The site on the IDEAL domain-containing protein from Metabacillus poses a mixed chemical problem. Its helices present tyrosines and a leucine beside a cluster of acidic side chains, so a binder must cover nonpolar surface while accommodating nearby charges.

Target sequence: MKIPSKKDNEKSILAIARWKMENEFLLKMLKNSFLQYGRDLDIDPLSKDDSLQLIEKITNEKDKDTEWYEVVEDVVYSYLTNQE

Starting binder, a nanobody: QVQLVESGGGLVQAGDSLRLSCAASGRTISILGIGWFRQALGKEREFVAVIIGNGGRTYYTDSVKGRFTISRDNAKNTVYLQMNSLKPEDTAVYYCARPKSPRRKLLSKPSGYDYWGQGTQVTVSS

All structures and binding outcomes here come from computational prediction rather than measurement. Numbering is sequential along each chain, not by an antibody scheme. Each variant is built on and compared with the template, the best design so far.

## Variant 1: positions 52 and 102

For Ile52 to Arg with Pro102 to Val, predicted binding stays about level. Arg52 trades packing against target Tyr77 for a salt bridge to Glu73. Val102 retains proline's contacts and adds a backbone hydrogen bond to target Asp74. The extra polar contacts bring no clear gain, and the starting design remains the template.

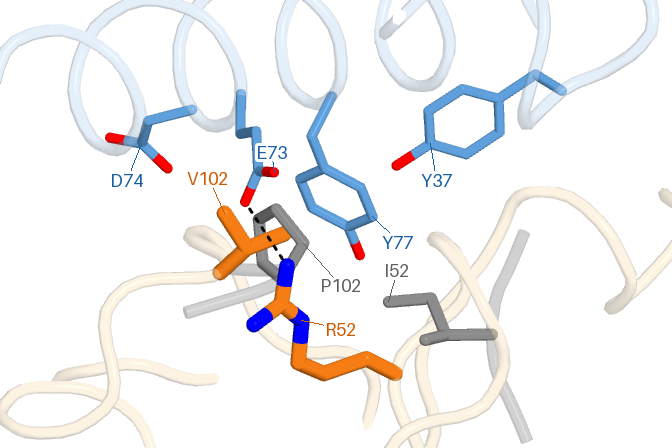
Pro102 to Val and Ile52 to Arg, with old side chains gray, new ones orange, and target Tyr37, Glu73, Asp74 and Tyr77 blue. Only one of the repeated predictions is pictured each time, with dashes for its possible hydrogen bonds; the text goes by what most predictions agree on, which may be fewer bonds.

## Variant 2: positions 28 and 105

Thr28 to Leu with Lys105 to Arg is predicted to leave binding essentially unchanged. Position 28 loses a marginal contact with target Glu84, while position 105 goes from grazing target Glu70 to forming a salt bridge with it. Neither substitution is kept.

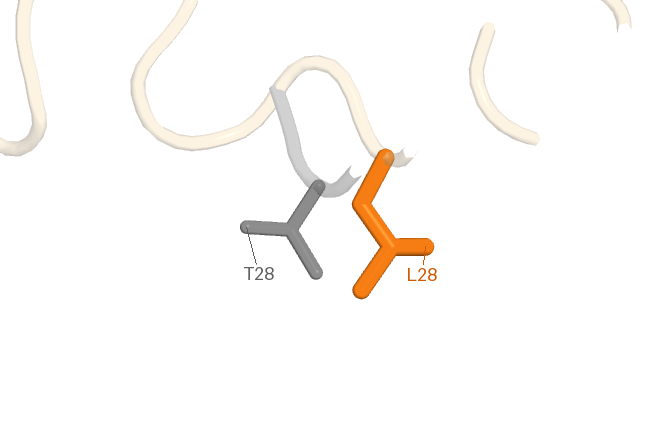
Thr28 to Leu, with no target residue near enough to draw.

## Variant 3: positions 53 and 98

As a result of Gly53 to Asp and Arg98 to Leu, predicted affinity decreases. Gly53 lightly contacts target Gln36 and Tyr37, as Arg98 does Tyr77 and Thr81. The variant cannot be placed reliably, so contacts do not explain the loss, and it is dropped.

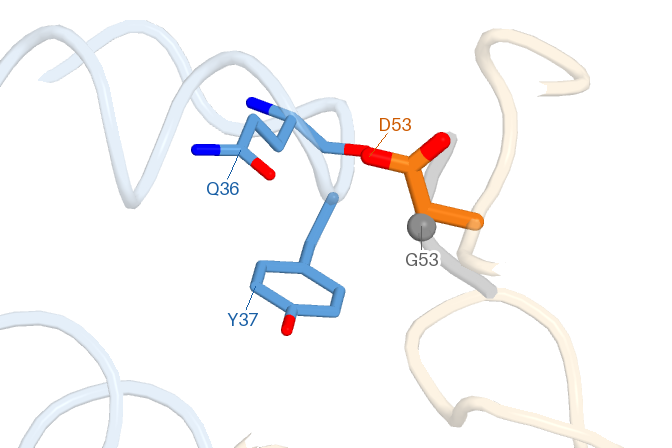
Gly53 to Asp, overlaid on the template's pose beside target Gln36 and Tyr37.

## Variant 4: positions 26, 32 and 52

With Gly26 to Ser, Leu32 to Val and Ile52 to Leu, the binder's modelled hold is about the same. Val32 keeps target Thr81 and picks up Tyr77, which position 52 releases, perhaps an even exchange. Position 26 stays out of steady contact. The template stands.

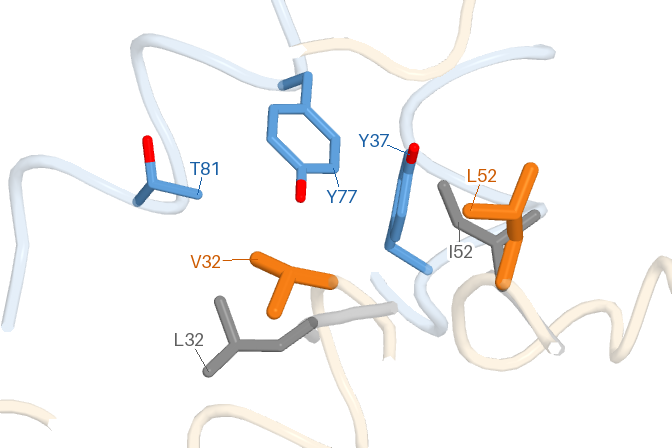
Leu32 to Val and Ile52 to Leu near target Tyr37, Tyr77 and Thr81.

## Variant 5: positions 27, 99 and 100

Arg27 to Leu, Pro99 to Val and Lys100 to Trp are together expected to be neutral for binding. Leu27 gives up arginine's contacts with the target's Thr81 backbone and Glu84. Val99 preserves a backbone hydrogen bond to target Tyr77 and adds packing there, while Trp100, like lysine, only skims that residue. None is retained.

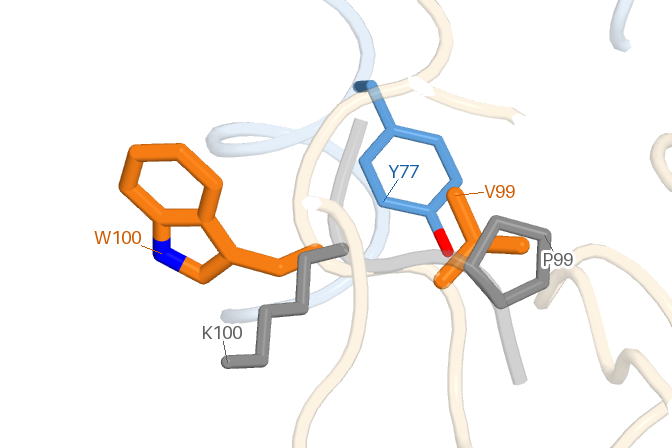
Pro99 to Val and Lys100 to Trp beside target Tyr77.

## Variant 6: positions 101, 108 and 112

For Ser101 to Thr, Ser108 to Gln and Gly112 to Ala, computed binding shows no clear change. Threonine conserves the hydroxyl group and the hydrogen bond to target Asp74. The other two CDR3 positions make no lasting contact before or after, and the template stays.

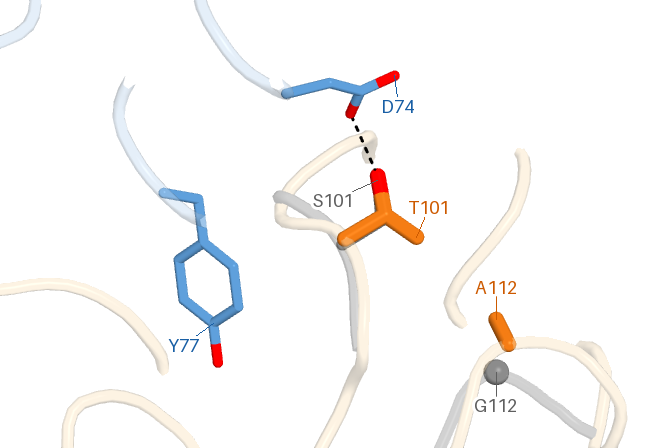
Ser101 to Thr and Gly112 to Ala, with target Asp74 and Tyr77.

## Variant 7: positions 55 and 98

Gly55 to Ser with Arg98 to Tyr is predicted to weaken binding. Gly55 only brushes target Gln36, and the variant, which has no dependable pose, is discarded. Both replacements of Arg98 accompany losses, so it may support the CDR3 loop, though neither is tested alone.

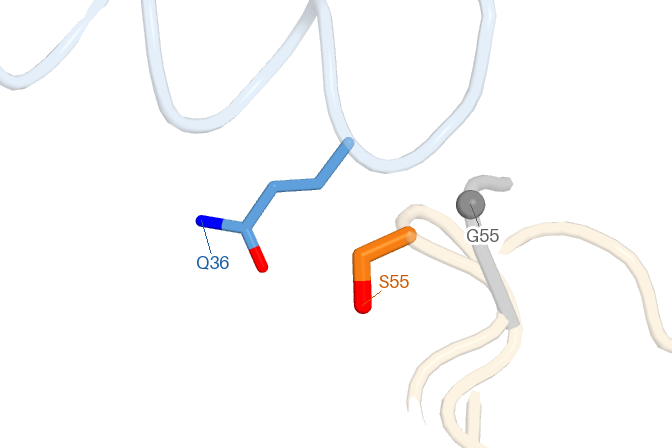
Gly55 to Ser, overlaid on the template's pose beside target Gln36.

## Variant 8: positions 29 and 53

As a result of Ile29 to Tyr and Gly53 to Glu, predicted affinity increases. Glu53 in CDR2 packs against target Tyr37, which glycine scarcely reaches, and Tyr29 gains faint contact with target Leu80, Gln83 and Glu84. Binder Leu32 adds contacts with Tyr37 and Leu80, and binder Ser30 with Thr81, although Ile52 leaves target Tyr77. Broader packing may explain the gain. This becomes the template.

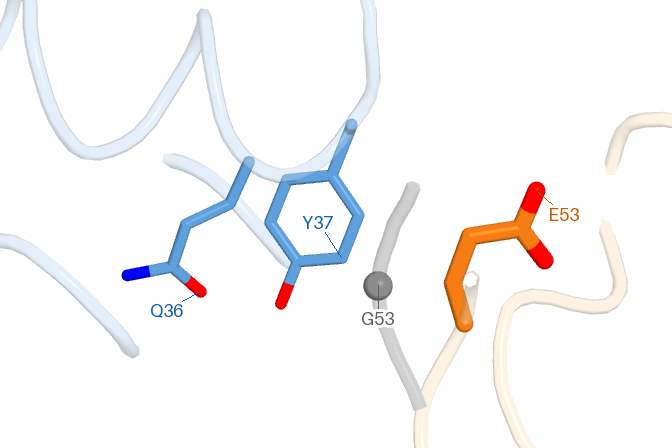
Gly53 to Glu beside target Gln36 and Tyr37.

## Variant 9: positions 32, 56 and 101

With Leu32 to Ser, Gly56 to Leu and Ser101 to Thr, the modelled hold loosens. In the template, Leu32 lies against target Tyr37, Tyr77, Leu80 and Thr81, Ser101 bonds to target Asp74, and Gly56 has no steady partner. No trustworthy pose emerges, leaving the cause open, and the variant is set aside.

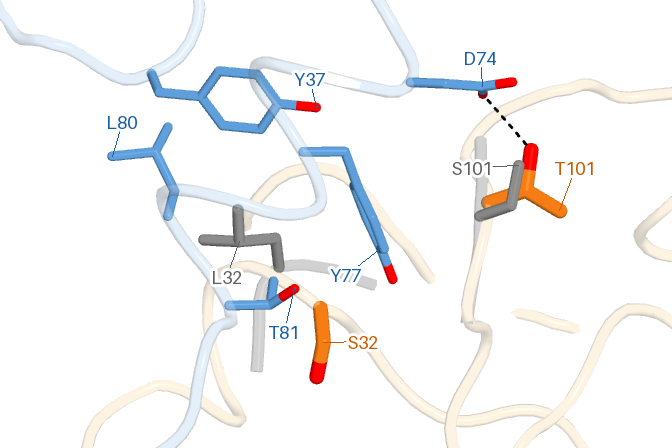
Leu32 to Ser and Ser101 to Thr, with target Tyr37, Asp74, Tyr77, Leu80 and Thr81.

## Variant 10: positions 31, 32 and 99

Ile31 to Phe, Leu32 to Ser and Pro99 to Val are together expected to benefit binding. The pose shifts, and Phe31 covers target Tyr37 and Leu80, whereas the template's isoleucine has no steady contact. The ring plausibly takes over nonpolar packing from Leu32, since Ser32 only grazes the target. Val99 adds packing against target Tyr77, which also gains a hydrogen bond with the binder's Gly33 backbone. Binder Thr28 bonds to the target's Thr81 backbone. All three substitutions carry forward, although Glu53 now sits near the like-charged target Glu73.

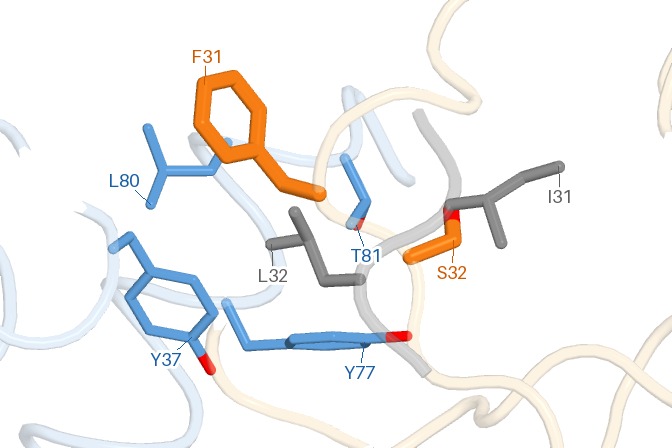
Leu32 to Ser and Ile31 to Phe among target Tyr37, Tyr77, Leu80 and Thr81.

## Variant 11: positions 33 and 103

For Gly33 to Leu with Arg103 to Val, predicted binding moves sharply downward. Leu33 packs against target Tyr77 but loses the backbone hydrogen bond. Val103 touches target Glu70 but cannot replace the salt bridge to Asp74, and Glu53 loses target Gln36 and Tyr37. Either substitution could be responsible, and neither is kept.

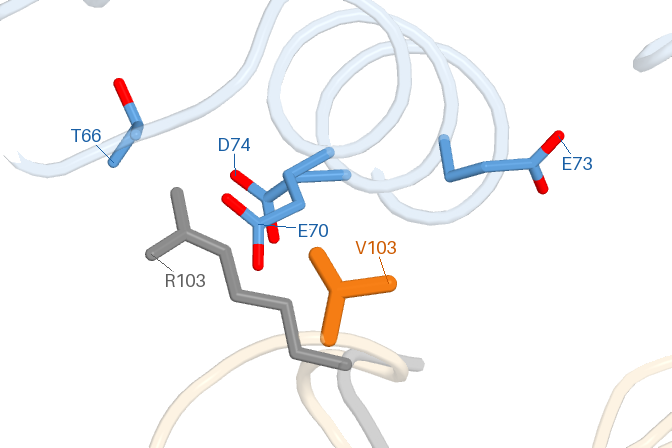
Arg103 to Val near target Thr66, Glu70, Glu73 and Asp74.

## Variant 12: positions 32, 102 and 103

Ser32 to Gly, Pro102 to Glu and Arg103 to Asn are predicted to weaken binding greatly. Ser32 contributes little contact, but Pro102 rests against target Glu73, Asp74 and Tyr77, and Arg103 pairs with Asp74. Adding an acid and removing a base here probably causes repulsion, though no reliable pose confirms it. The template is unchanged.

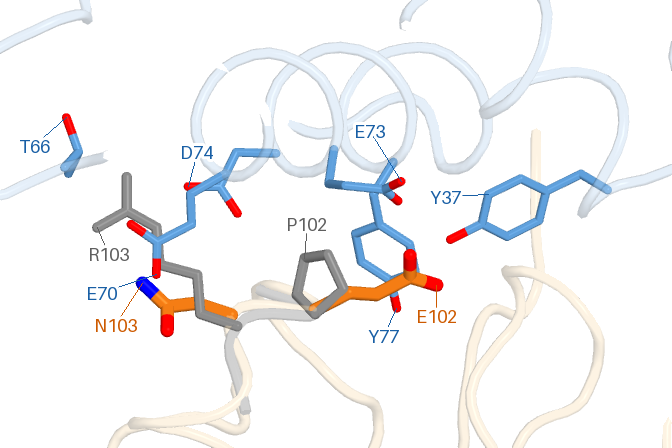
Pro102 to Glu and Arg103 to Asn, overlaid on the template's pose near target Glu70, Glu73, Asp74 and Tyr77.

## Variant 13: positions 33, 54 and 100

As a result of Gly33 to Trp, Asn54 to Ile and Lys100 to Ser, computed affinity falls steeply. The original residues hydrogen-bond to target Tyr77, Tyr37 and Gln83, respectively. Tryptophan may be too large for glycine's place, but the variant yields no credible pose to check and is dropped.

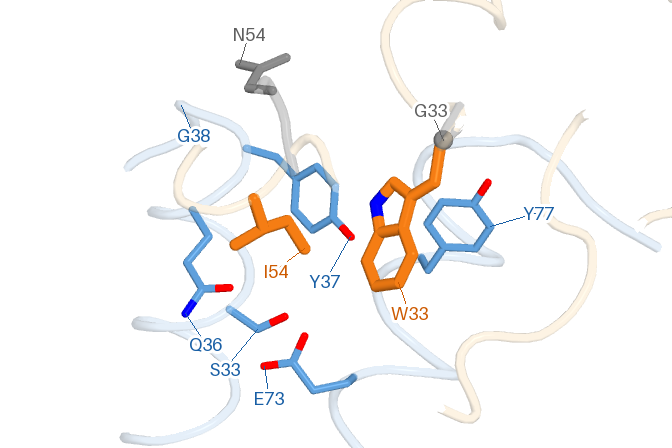
Asn54 to Ile and Gly33 to Trp, overlaid on the template's pose near target Gln36, Tyr37, Gly38 and Tyr77.

## Variant 14: positions 31 and 53

With Phe31 to Arg and Glu53 to Trp, the modelled hold loosens. In a shifted pose, Arg31 meets target Thr81, and Trp53 takes over Phe31's target partners, Tyr37 and Leu80. Binder Thr28 and Asn54 lose their hydrogen bonds. New contacts, including a salt bridge from Lys105 to target Glu70, apparently fail to compensate, and the template stands.

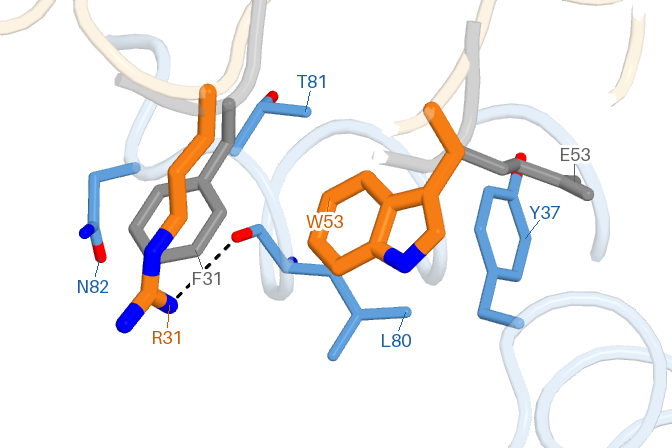
Glu53 to Trp and Phe31 to Arg, with the old binder overlaid on the new pose near target Tyr37, Leu80, Thr81 and Asn82.

## Variant 15: positions 27, 33 and 99

Arg27 to Thr, Gly33 to Phe and Val99 to Leu are expected to be strongly detrimental to binding. Thr27 gains contact with target Glu84, and Phe33 packs against target Tyr37 and Tyr77 with its backbone bond intact. However, Leu99 loses packing against Tyr77, and Glu53 again leaves target Gln36 and Tyr37. Bulk at position 33 may displace neighboring contacts. Nothing carries forward.

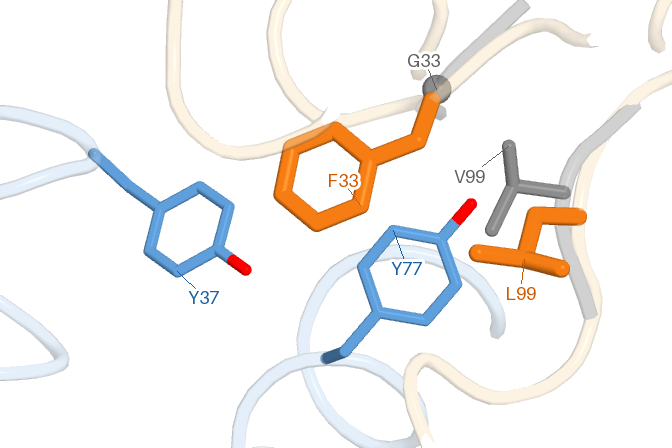
Gly33 to Phe and Val99 to Leu beside target Tyr37 and Tyr77.

## Variant 16: positions 32 and 54

For Ser32 to Phe with Asn54 to Phe, predicted binding drops sharply. Phe32 settles against target Thr81, whose backbone loses its bond to binder Thr28. Phe54 contacts target Tyr37 and Gly38 but forfeits asparagine's bond to the Tyr37 backbone. One or both rings may fit poorly, and the pair is discarded.

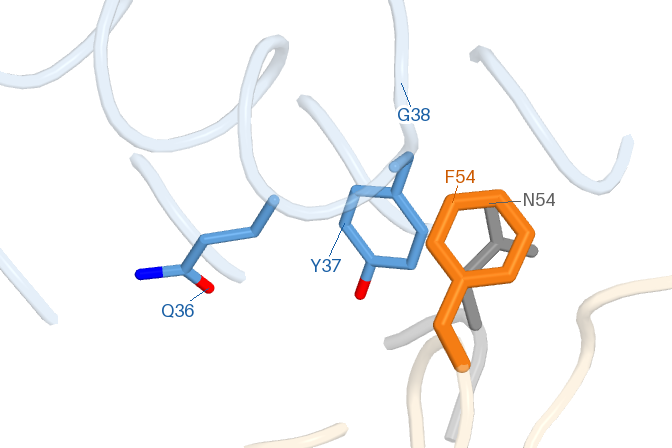
Asn54 to Phe beside target Gln36, Tyr37 and Gly38.

## Variant 17: positions 30, 54 and 56

Ser30 to Lys, Asn54 to Leu and Gly56 to Leu are predicted to strengthen binding. Two previously unengaged positions make contact: Leu56 packs against target Gln36, and the Lys30 backbone bonds to target Glu84, as does that of Phe31. Leu54 keeps packing against target Tyr37. The hydrogen bonds of binder Asn54 and Thr28 disappear here too, suggesting that neither is essential. All three substitutions are kept.

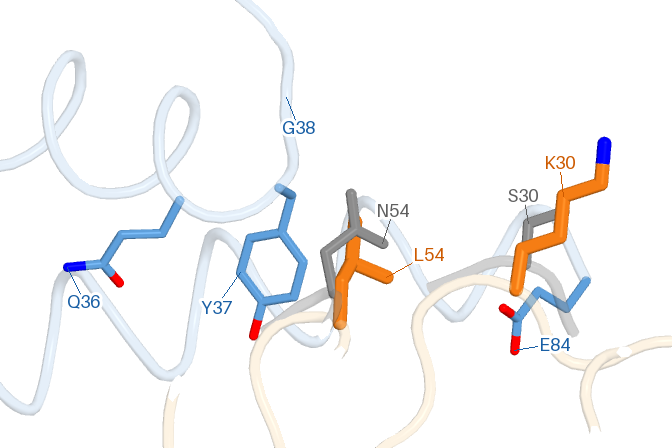
Asn54 to Leu and Ser30 to Lys, with target Gln36, Tyr37, Gly38 and Glu84.

## What the predictions favor

Variant 17 is the best design overall. Its predicted binding is far better than that of the starting nanobody, with moderate confidence in the modelled interface.

Final sequence: QVQLVESGGGLVQAGDSLRLSCAASGRTYKFSGIGWFRQALGKEREFVAVIIELGLRTYYTDSVKGRFTISRDNAKNTVYLQMNSLKPEDTAVYYCARVKSPRRKLLSKPSGYDYWGQGTQVTVSS

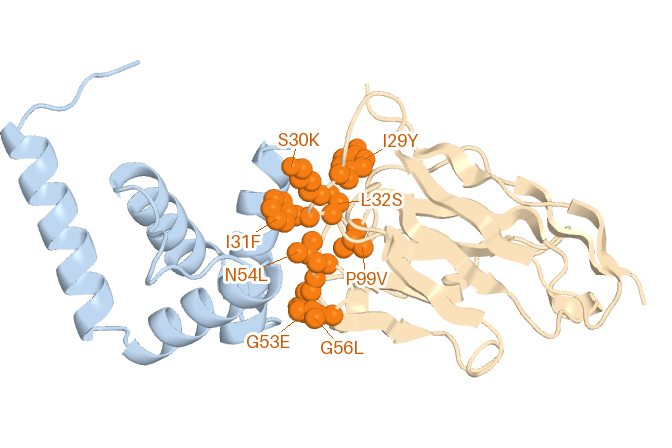
The final complex, with the target pale blue, the binder pale orange and side chains that differ from the start as orange spheres.

The predictions favor covering target Gln36, Tyr37 and Leu80 with an aromatic residue at binder position 31 and medium-sized CDR2 side chains, here Glu53, Leu54 and Leu56. Target Tyr77 takes backbone hydrogen bonds from binder Gly33 and Val99, with compact packing from Val99 and Pro102. Target Asp74 suits a hydroxyl at position 101 and a positive charge at 103, while binder Arg57 pairs with target Glu73 and the CDR1 backbone engages Glu84.

They disfavor bulk at binder position 33, replacing Arg98, a more acidic CDR3 at 102 and 103, and paired aromatic rings at 32 and 54. Every substitution is tested alongside others, so each of these preferences remains an inference.